The target is the Orf2 protein of an IS66 family element, or possibly one domain of it: MITLPSGSRIWLVAGITDMRNGFNGLAARVQNVLNDDPFGGHLFIFRGRRGDMIKILWADEDGLCLFVKRLERGRFVWPGVSDGKIHLTPAQLAMLLEGLNWKHPQRVYQPGLRV

The starting design was a 94-residue minibinder: HERERLRRRYEREYERLERYAERLRRLLREEGGRLSEEERRYYRTRLAYLEFLLMILEHRYYRRFEDDDDDDEFQFTFKGDNHRSELRYERRRQ

Co-folded model of the target and the binder:
Amino acid sequence: MITLPSGSRIWLVAGITDMRNGFNGLAARVQNVLNDDPFGGHLFIFRGRRGDMIKILWADEDGLCLFVKRLERGRFVWPGVSDGKIHLTPAQLAMLLEGLNWKHPQRVYQPGLRV
Amino acid sequence: HERERLRRRYEREYERLERYAERLRRLLREEGGRLSEEERRYYRTRLAYLEFLLMILEHRYYRRFEDDDDDDEFQFTFKGDNHRSELRYERRRQ
């Protein structure tokens, strides 16, 4: 599996985030609520009240990137009673992006050379 | 010289990932009914991550090698079977 650059961490931000927030609002949330650096090269993942949309914020060299994904059916799996931020591995991020339960280990299958 | 070597590296990486992503799309589309639930889950998960990486790589390629003057923001939109995705970029005001 292709991985993110070394040293980059993936942070899932617990709780409900107002999905009307854009670049500056989410960056401020990282700074003020998480006491972290939105320009530090890490990914920050937020989910809204409805659960069908996530936003991922990170910085590159001279700007901010915002990835937005909305599911047409279902909800992204999120921590129930948690606060702050939770570290995800790339494999957990992959499961999250597909709307699967990343909190439960699911590495039961390794494909052959099919693809 | 050095710039062109780096451009070719980016293009090779993008092409490799896109070919892999397309193989997964074809597999899920054409053989999905014959795959186990675990196999479908694995391939869909990898495809979702590859699509995310491709969007990042395409953005970096655009920012590094494009000559045009579209420097403040851009976006890419992607739609799959059960999702819609978008990557936005905003240059930091300096």
């Amino acid at each position: 599996m292709i991985t993110l650059p070394s040293g980059s961490r993936i942070w899932l931000v617990a709780g409900i985030t107002d999905m009307r927030n854009g670049f500056n609002g989410l960056a401020a949330r990282v700074q003020n609520v998480l006491n972290d650096d939105p320009f530090g090269g890490h990914l920050f993942i937020f989910r809204g009240r409805r659960g069908d949309m996530i936003k991922i914020l990170w910085a590159d060299e001279d700007g901010l990137c915002l990835f937005v994904k909305r599911l047409e059916r279902g909800r992204f799996v999120w921590p129930g009673v948690s606060d702050g931020k939770i570290h995800l591995t790339p494999a957990q991020l992959a499961m999250l992006l597909e709307g699967l339960n990343w909190k439960h280990p699911q590495r039961v299958y390794q494909p052959g050379l099919r693809v | 010289h050095e710039r062109e070597r780096l451009r070719r590296r980016y293009e090779r990486e993008y092409e490799r990932l896109e070919r892999y992503a397309e193989r997964l799309r074809r597999l899920l589309r054409e053989e999905g009914g014959r795959l186990s639930e675990e196999e479908r889950r694995y391939y869909r998960t990898r495809l979702a991550y590859l699509e995310f990486l491709l969007m990042i790589l395409e953005h970096r390629y655009y920012r590094r090698f494009e000559d045009d003057d579209d420097d403040d923001e851009f976006q890419f939109t992607f739609k799959g079977d059960n999702h819609r995705s978008e990557l936005r970029y905003e240059r930091r005001r300096q």

The binder's second helix lay across a hydrophobic patch of the target that included W58, F67 and L97. Its second strand paired, backbone to backbone, with the target's strand from L64 to R70. All structures here were computed, and each change in binding is a model's prediction rather than a measurement. Swaps were made on the binder, each time starting from the current lead.

The first design combined L53Y and L87E. L53 had touched the target's I2, and L87 its W58 and F67. Predicted affinity was lower. No reliable pose emerged, but a charge against those aromatic rings would probably be costly.

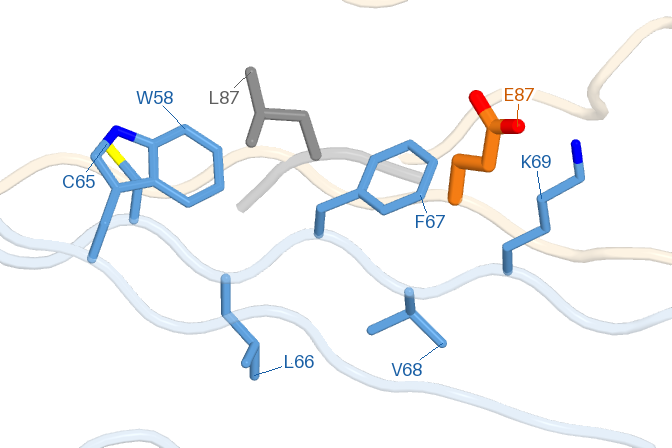
L87E overlaid on the earlier pose near target W58 and F67, with the old side chain gray, the new one orange and target residues blue. Here and below, any dashes link polar atoms that lie close in one sampled model; the text counts only contacts that most of the models share.

Next came Y20K, E39V, F52L and R92E. On the target, Y20 had met V115, E39 had hydrogen-bonded to Y109, and R92 had contacted F39 and D62, while F52 sat among L43, I56, W58, F67 and L97. These swaps were expected to hurt badly. The pose was uncertain, though leucine may have underfilled the space around F52.

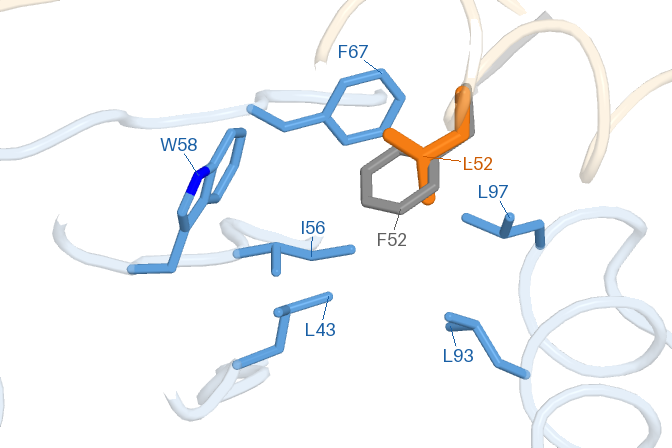
F52L among target L43, I56, W58, F67 and L97.

N82G and E90Q altered residues that had held the target's E72 and R73, and its F23 and L64, respectively. Predicted affinity was about the same. G82 lost R73 but kept the backbone bond to E72, and Q90 retained the old contacts, suggesting that backbone pairing mattered more here than side chains.

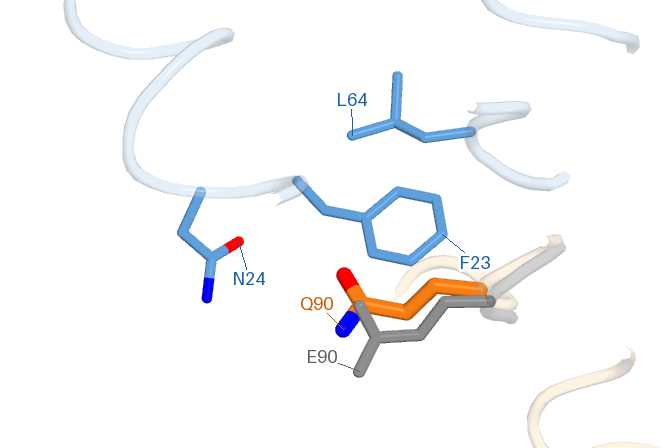
E90Q beside target F23, N24 and L64.

E86Q and L87Y changed neighbors on the strand, where E86 had paired with the target's V68 and L87 had rested on its W58 and F67. Predicted affinity was much lower. The model could not place the binder confidently; one possibility is that tyrosine's hydroxyl suited the hydrophobic patch poorly.

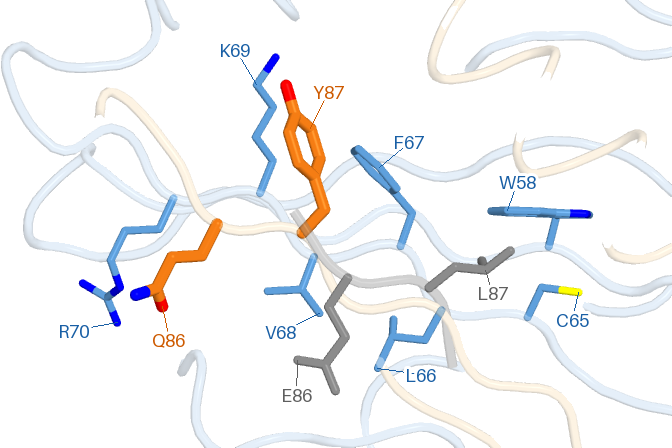
L87Y and E86Q overlaid on the earlier pose near target W58, F67 and V68.

Another design carried E39V, Y42F, L87R and R91H. E39 and Y42 had shared the target's Y109, L87 had covered its aromatic patch, and R91 had formed a salt bridge to its D62. The set was expected to hurt severely. With no dependable pose, both the charge at 87 and the removal of that bridge remained possible causes.

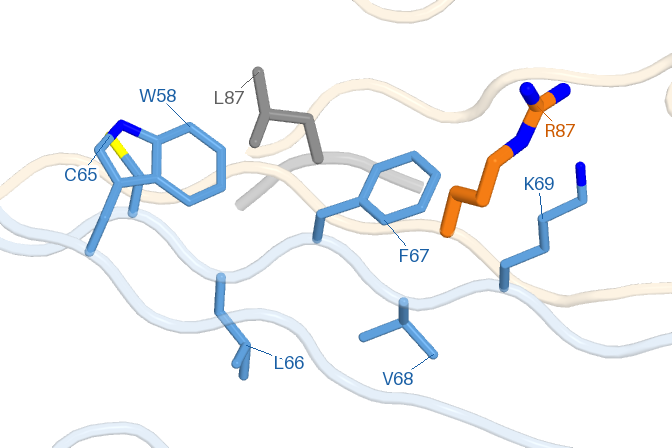
L87R overlaid on the earlier pose near target W58, C65 and F67.

E38D, Y42L, R44Y and R92Q followed. E38 had grazed the target's Y109, Y42 had lain on its Y109 and P111, R44 had bridged to its E98, and R92 had touched its F39 and D62. Predicted affinity hardly moved. Y44 touched E98 without a salt bridge, the hold on Y109 and P111 loosened, and Q92 added target G63 and L64. Either the lost contacts were dispensable or the gains offset them.

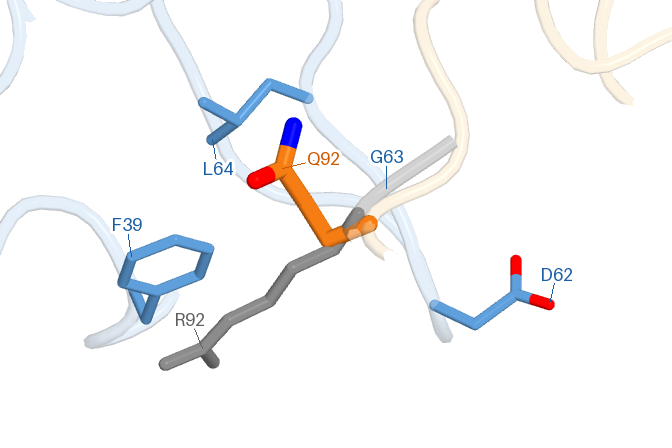
R92Q near target F39, D62, G63 and L64.

In the design with R23L, Y42L, R44D and E90D, the old residues had, in order, brushed the target's V115, rested on its Y109 and P111, bridged to its E98, and met its F23 and L64. Predicted affinity came out lower. The pose was unresolved, but D44 may have been repelled by E98.

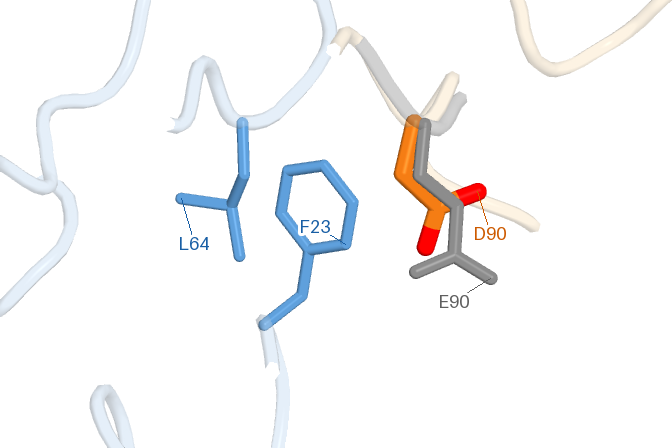
E90D beside target F23 and L64.

R46S, S85E, E90T and R92E came together. R46 had skimmed the target's M1, S85 had touched its F67, E90 its F23 and L64, and R92 its F39 and D62. The swaps were expected to hurt. No trustworthy pose resulted, although new negative charges near F67 and D62 were plausible liabilities.

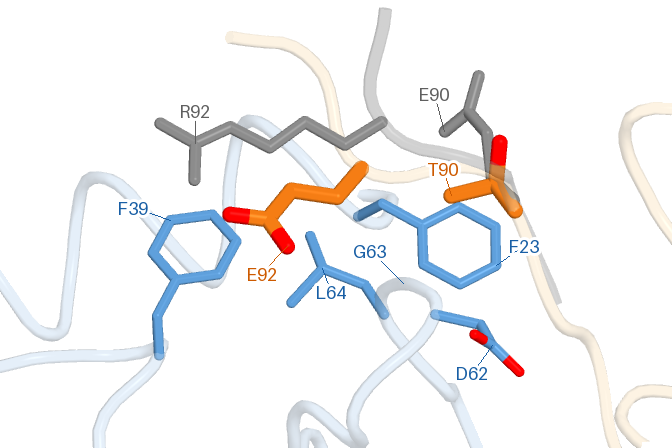
E90T and R92E near target F23, F39, D62 and L64.

R41E and T45A were both on the second helix, where R41 had touched the target's L100 and T45 its A94 and M95. Predicted affinity was much higher, and this design became the current lead. E41 added a hydrogen bond to target Q106, and A45 kept threonine's contacts. Binder Y49 now reached target L93, while binder L53 and L57 reached target T3. The smaller, helix-friendly alanine may have let the helix settle closer, though neither swap was tested alone.

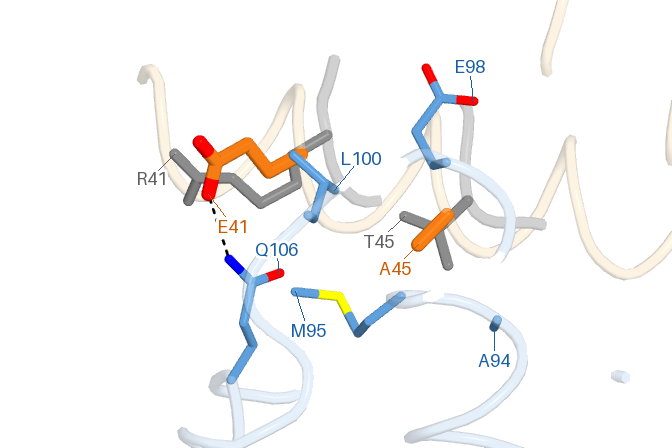
T45A and R41E near target A94, M95, L100 and Q106.

Y10R and R88F were tried on that lead. Y10 had touched the target's I2, and R88 had lain on its F23, close to the like charge of its K55. Predicted affinity was lower. F88 added target V68, but R10 made no lasting contact, and binder A48 left target L97. Losing the tyrosine may have outweighed any benefit at 88.

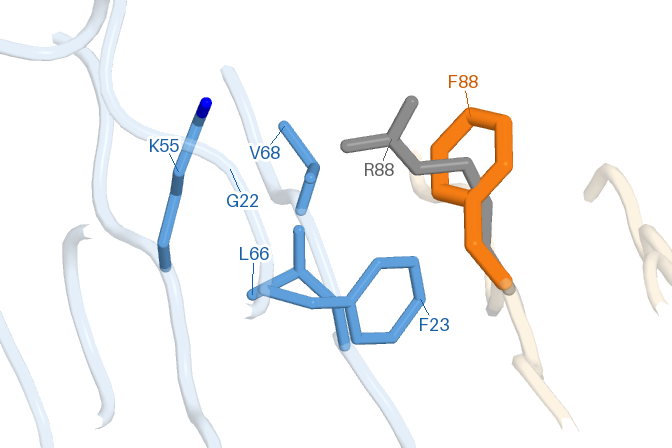
R88F near target F23, K55, L66 and V68.

The following design held E13R, E39V, L87F and E90D. E13 had grazed the target's M1 and I2, and E39 no longer had a steady partner; L87 had met target W58 and F67, and E90 target F23 and L64. The swaps were expected to make little difference. V39 touched target Y109, D90 kept the old contacts, and F87 lay on target W58 and C65. Unlike the other replacements at 87, phenylalanine was wholly nonpolar, which may explain its tolerance, though the background also differed.

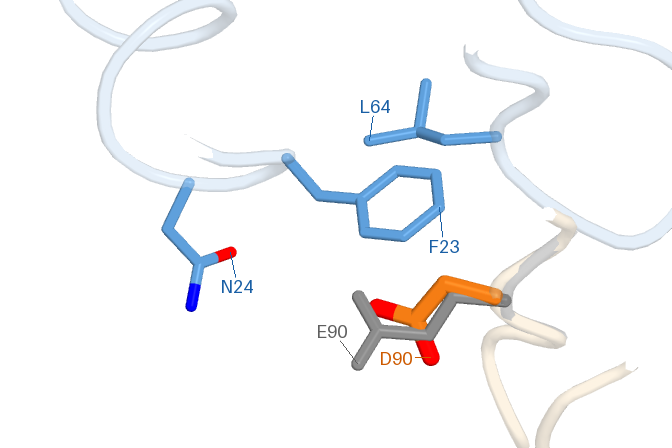
E90D beside target F23, N24 and L64.

A45V and N82A changed the alanine against the target's A94 and M95 and the asparagine holding its E72 and R73. Predicted affinity was far lower. V45 kept its partners, but A82 lost contact, and binder R44, A48 and F52 stopped packing against target E98, L97 and W58, respectively. Valine, branched like the original threonine, may have propped the helix away, although the loss at 82 could also have contributed.

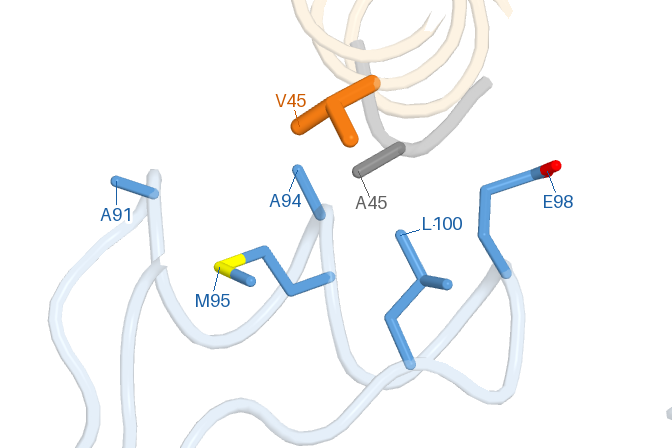
A45V near target A91, A94, M95 and E98.

Y20F and Y49A replaced tyrosines that had touched the target's L113 and V115, and its P90, L93 and A94. The pair was expected to hurt greatly. F20 kept only V115, while A49 touched target I2 and A94 but lost P90 and L93. Removing the whole ring at 49 seems the likelier cause.

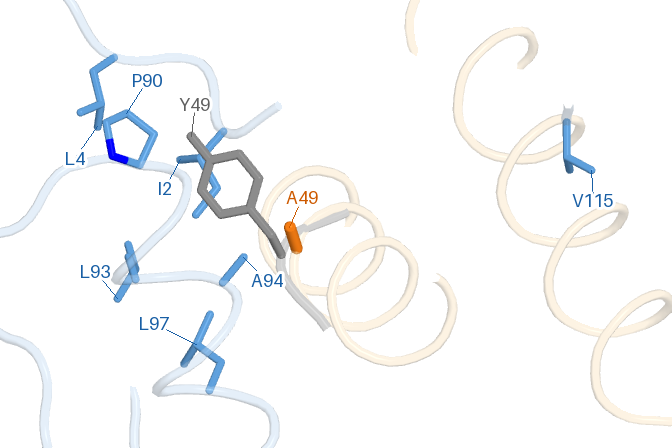
Y49A near target I2, P90, L93 and A94.

Then came Y10W, F52V, R60L and E86M. Y10 had touched the target's I2, F52 had filled its hydrophobic patch, R60 had hydrogen-bonded to its backbone at I2 and T3, and E86 had paired with its V68. Predicted affinity was sharply lower. The pose was unreliable, but valine at 52 probably left a cavity, and leucine could not supply arginine's hydrogen bonds.

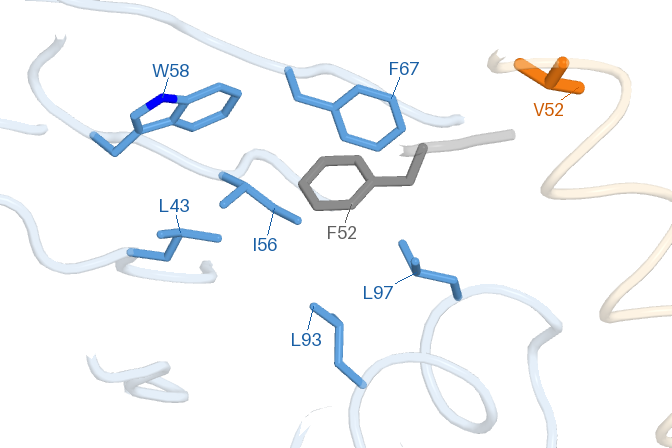
F52V overlaid on the earlier pose among target L43, I56, W58, F67 and L97.

L53E, D70N, R88F and Y89W formed the next design. L53 had touched the target's T3 and L4, D70 had no regular partner, R88 had lain on target F23, and Y89 had run along target D62 to C65. Predicted affinity was essentially unchanged. F88 again reached target V68, W89 hydrogen-bonded to target D60, and E53 shifted to target M1 and I2. Gains on the strand may have been cancelled by poorer packing on the helix.

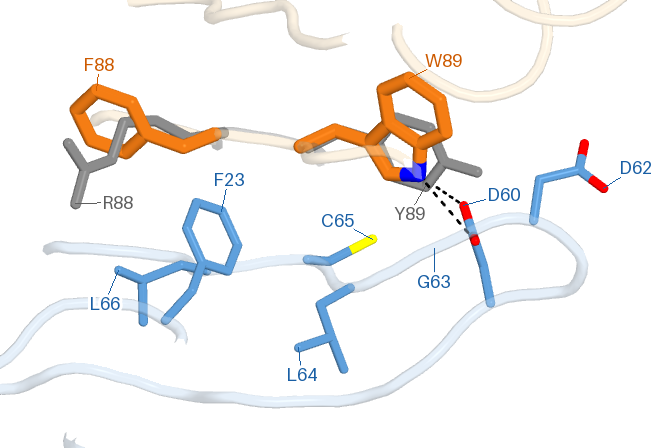
Y89W and R88F near target F23, D60, D62 and L66.

E86Q, R88F, Y89W and E90Q all lay on the strand, where the old residues had met the target's V68, F23, D62 to C65, and F23 and L64, respectively. Predicted affinity was higher, making this the current lead. Backbone pairing held, F88 covered target F23 and V68, and W89 bonded to target D60. Extra aromatic packing and removal of the charge near target K55 may have helped, with L53 retained this time, but no swap can be credited alone.

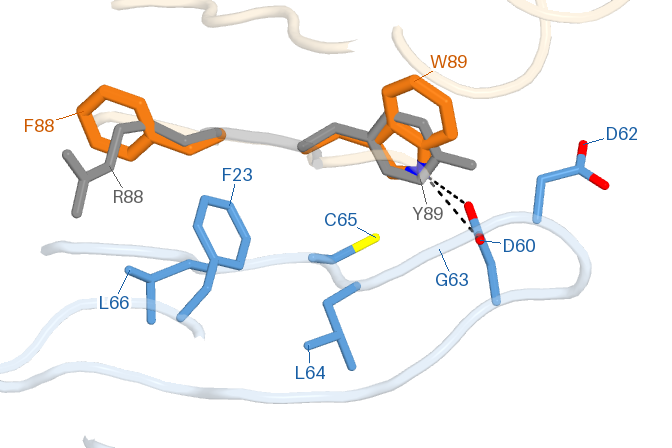
Y89W and R88F near target F23, K55, D60 and G63.

N82G and R93P changed loop residues: N82 had held the target's E72 and R73, while R93 had no steady partner. They were expected neither to help nor to hurt. G82 only brushed E72 and P93 stayed free, again suggesting that asparagine was dispensable.

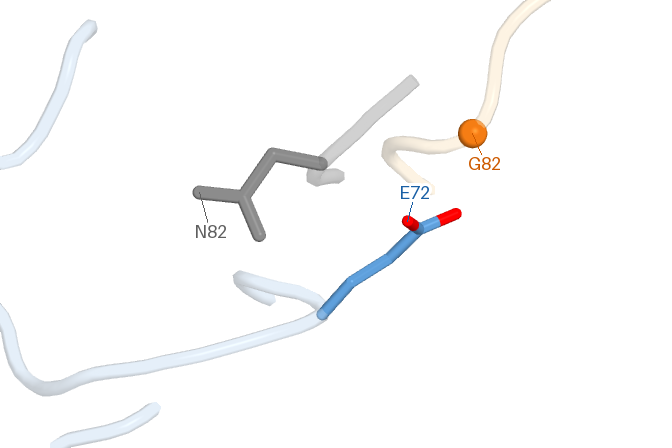
N82G beside target E72, with the old binder overlaid on the new pose.

E18D changed a residue with no lasting target contact, and the accompanying R84T changed one paired with the target's R70. Predicted affinity stayed level. D18 remained unengaged and T84 kept the backbone bond, which presumably did not need arginine.

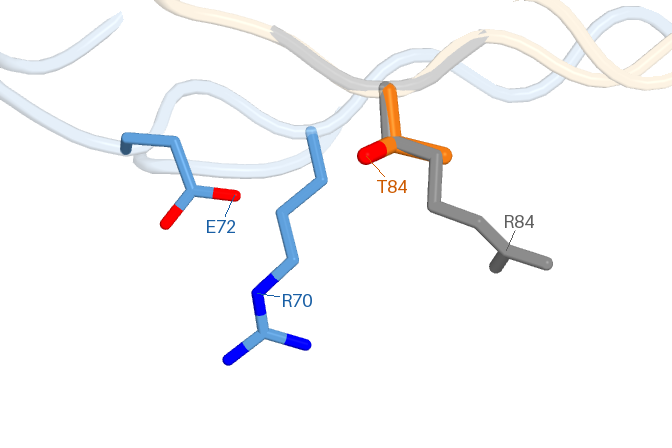
R84T near target R70 and E72.

The best design overall carried R41E, T45A, E86Q, R88F, Y89W and E90Q, with a confidently modelled interface and much higher predicted affinity than the start: HERERLRRRYEREYERLERYAERLRRLLREEGGRLSEEEREYYRARLAYLEFLLMILEHRYYRRFEDDDDDDEFQFTFKGDNHRSQLFWQRRRQ

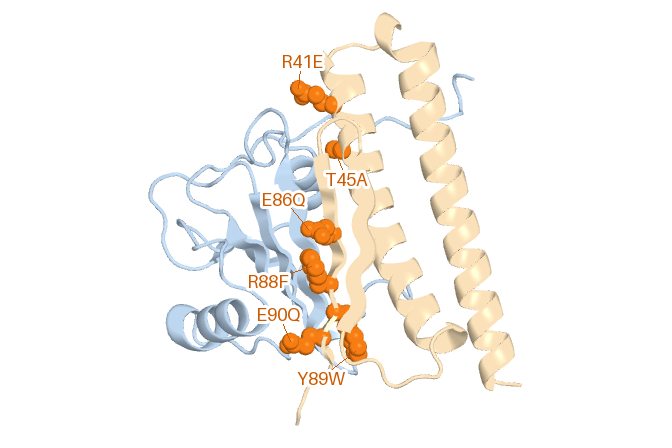
The final complex, with the target pale blue, the binder pale orange and side chains that differ from the start as orange spheres.

The predictions favor a helix seated closely on this target's hydrophobic patch, alongside a paired strand. Since swaps always came in groups, each preference is an inference. On the helix, the models favor a small residue at binder position 45 against target A94 and M95, an aromatic at 49 against target P90 and L93, and phenylalanine at 52 among target W58, F67 and L97. E41 accompanied the largest predicted gain.

On the strand, they favor intact backbone pairing and a nonpolar residue at binder position 87. The best combination added phenylalanine at 88 over target F23 and V68 and tryptophan at 89 near target D60, flanked by glutamines at 86 and 90. Binder positions 82, 84 and 90 accepted some variation. The predictions argue against branching at 45, shrinking 49 or 52, polar or charged groups at 87, and, more tentatively, acidic residues at 44 or 92 facing the target's E98 or D62.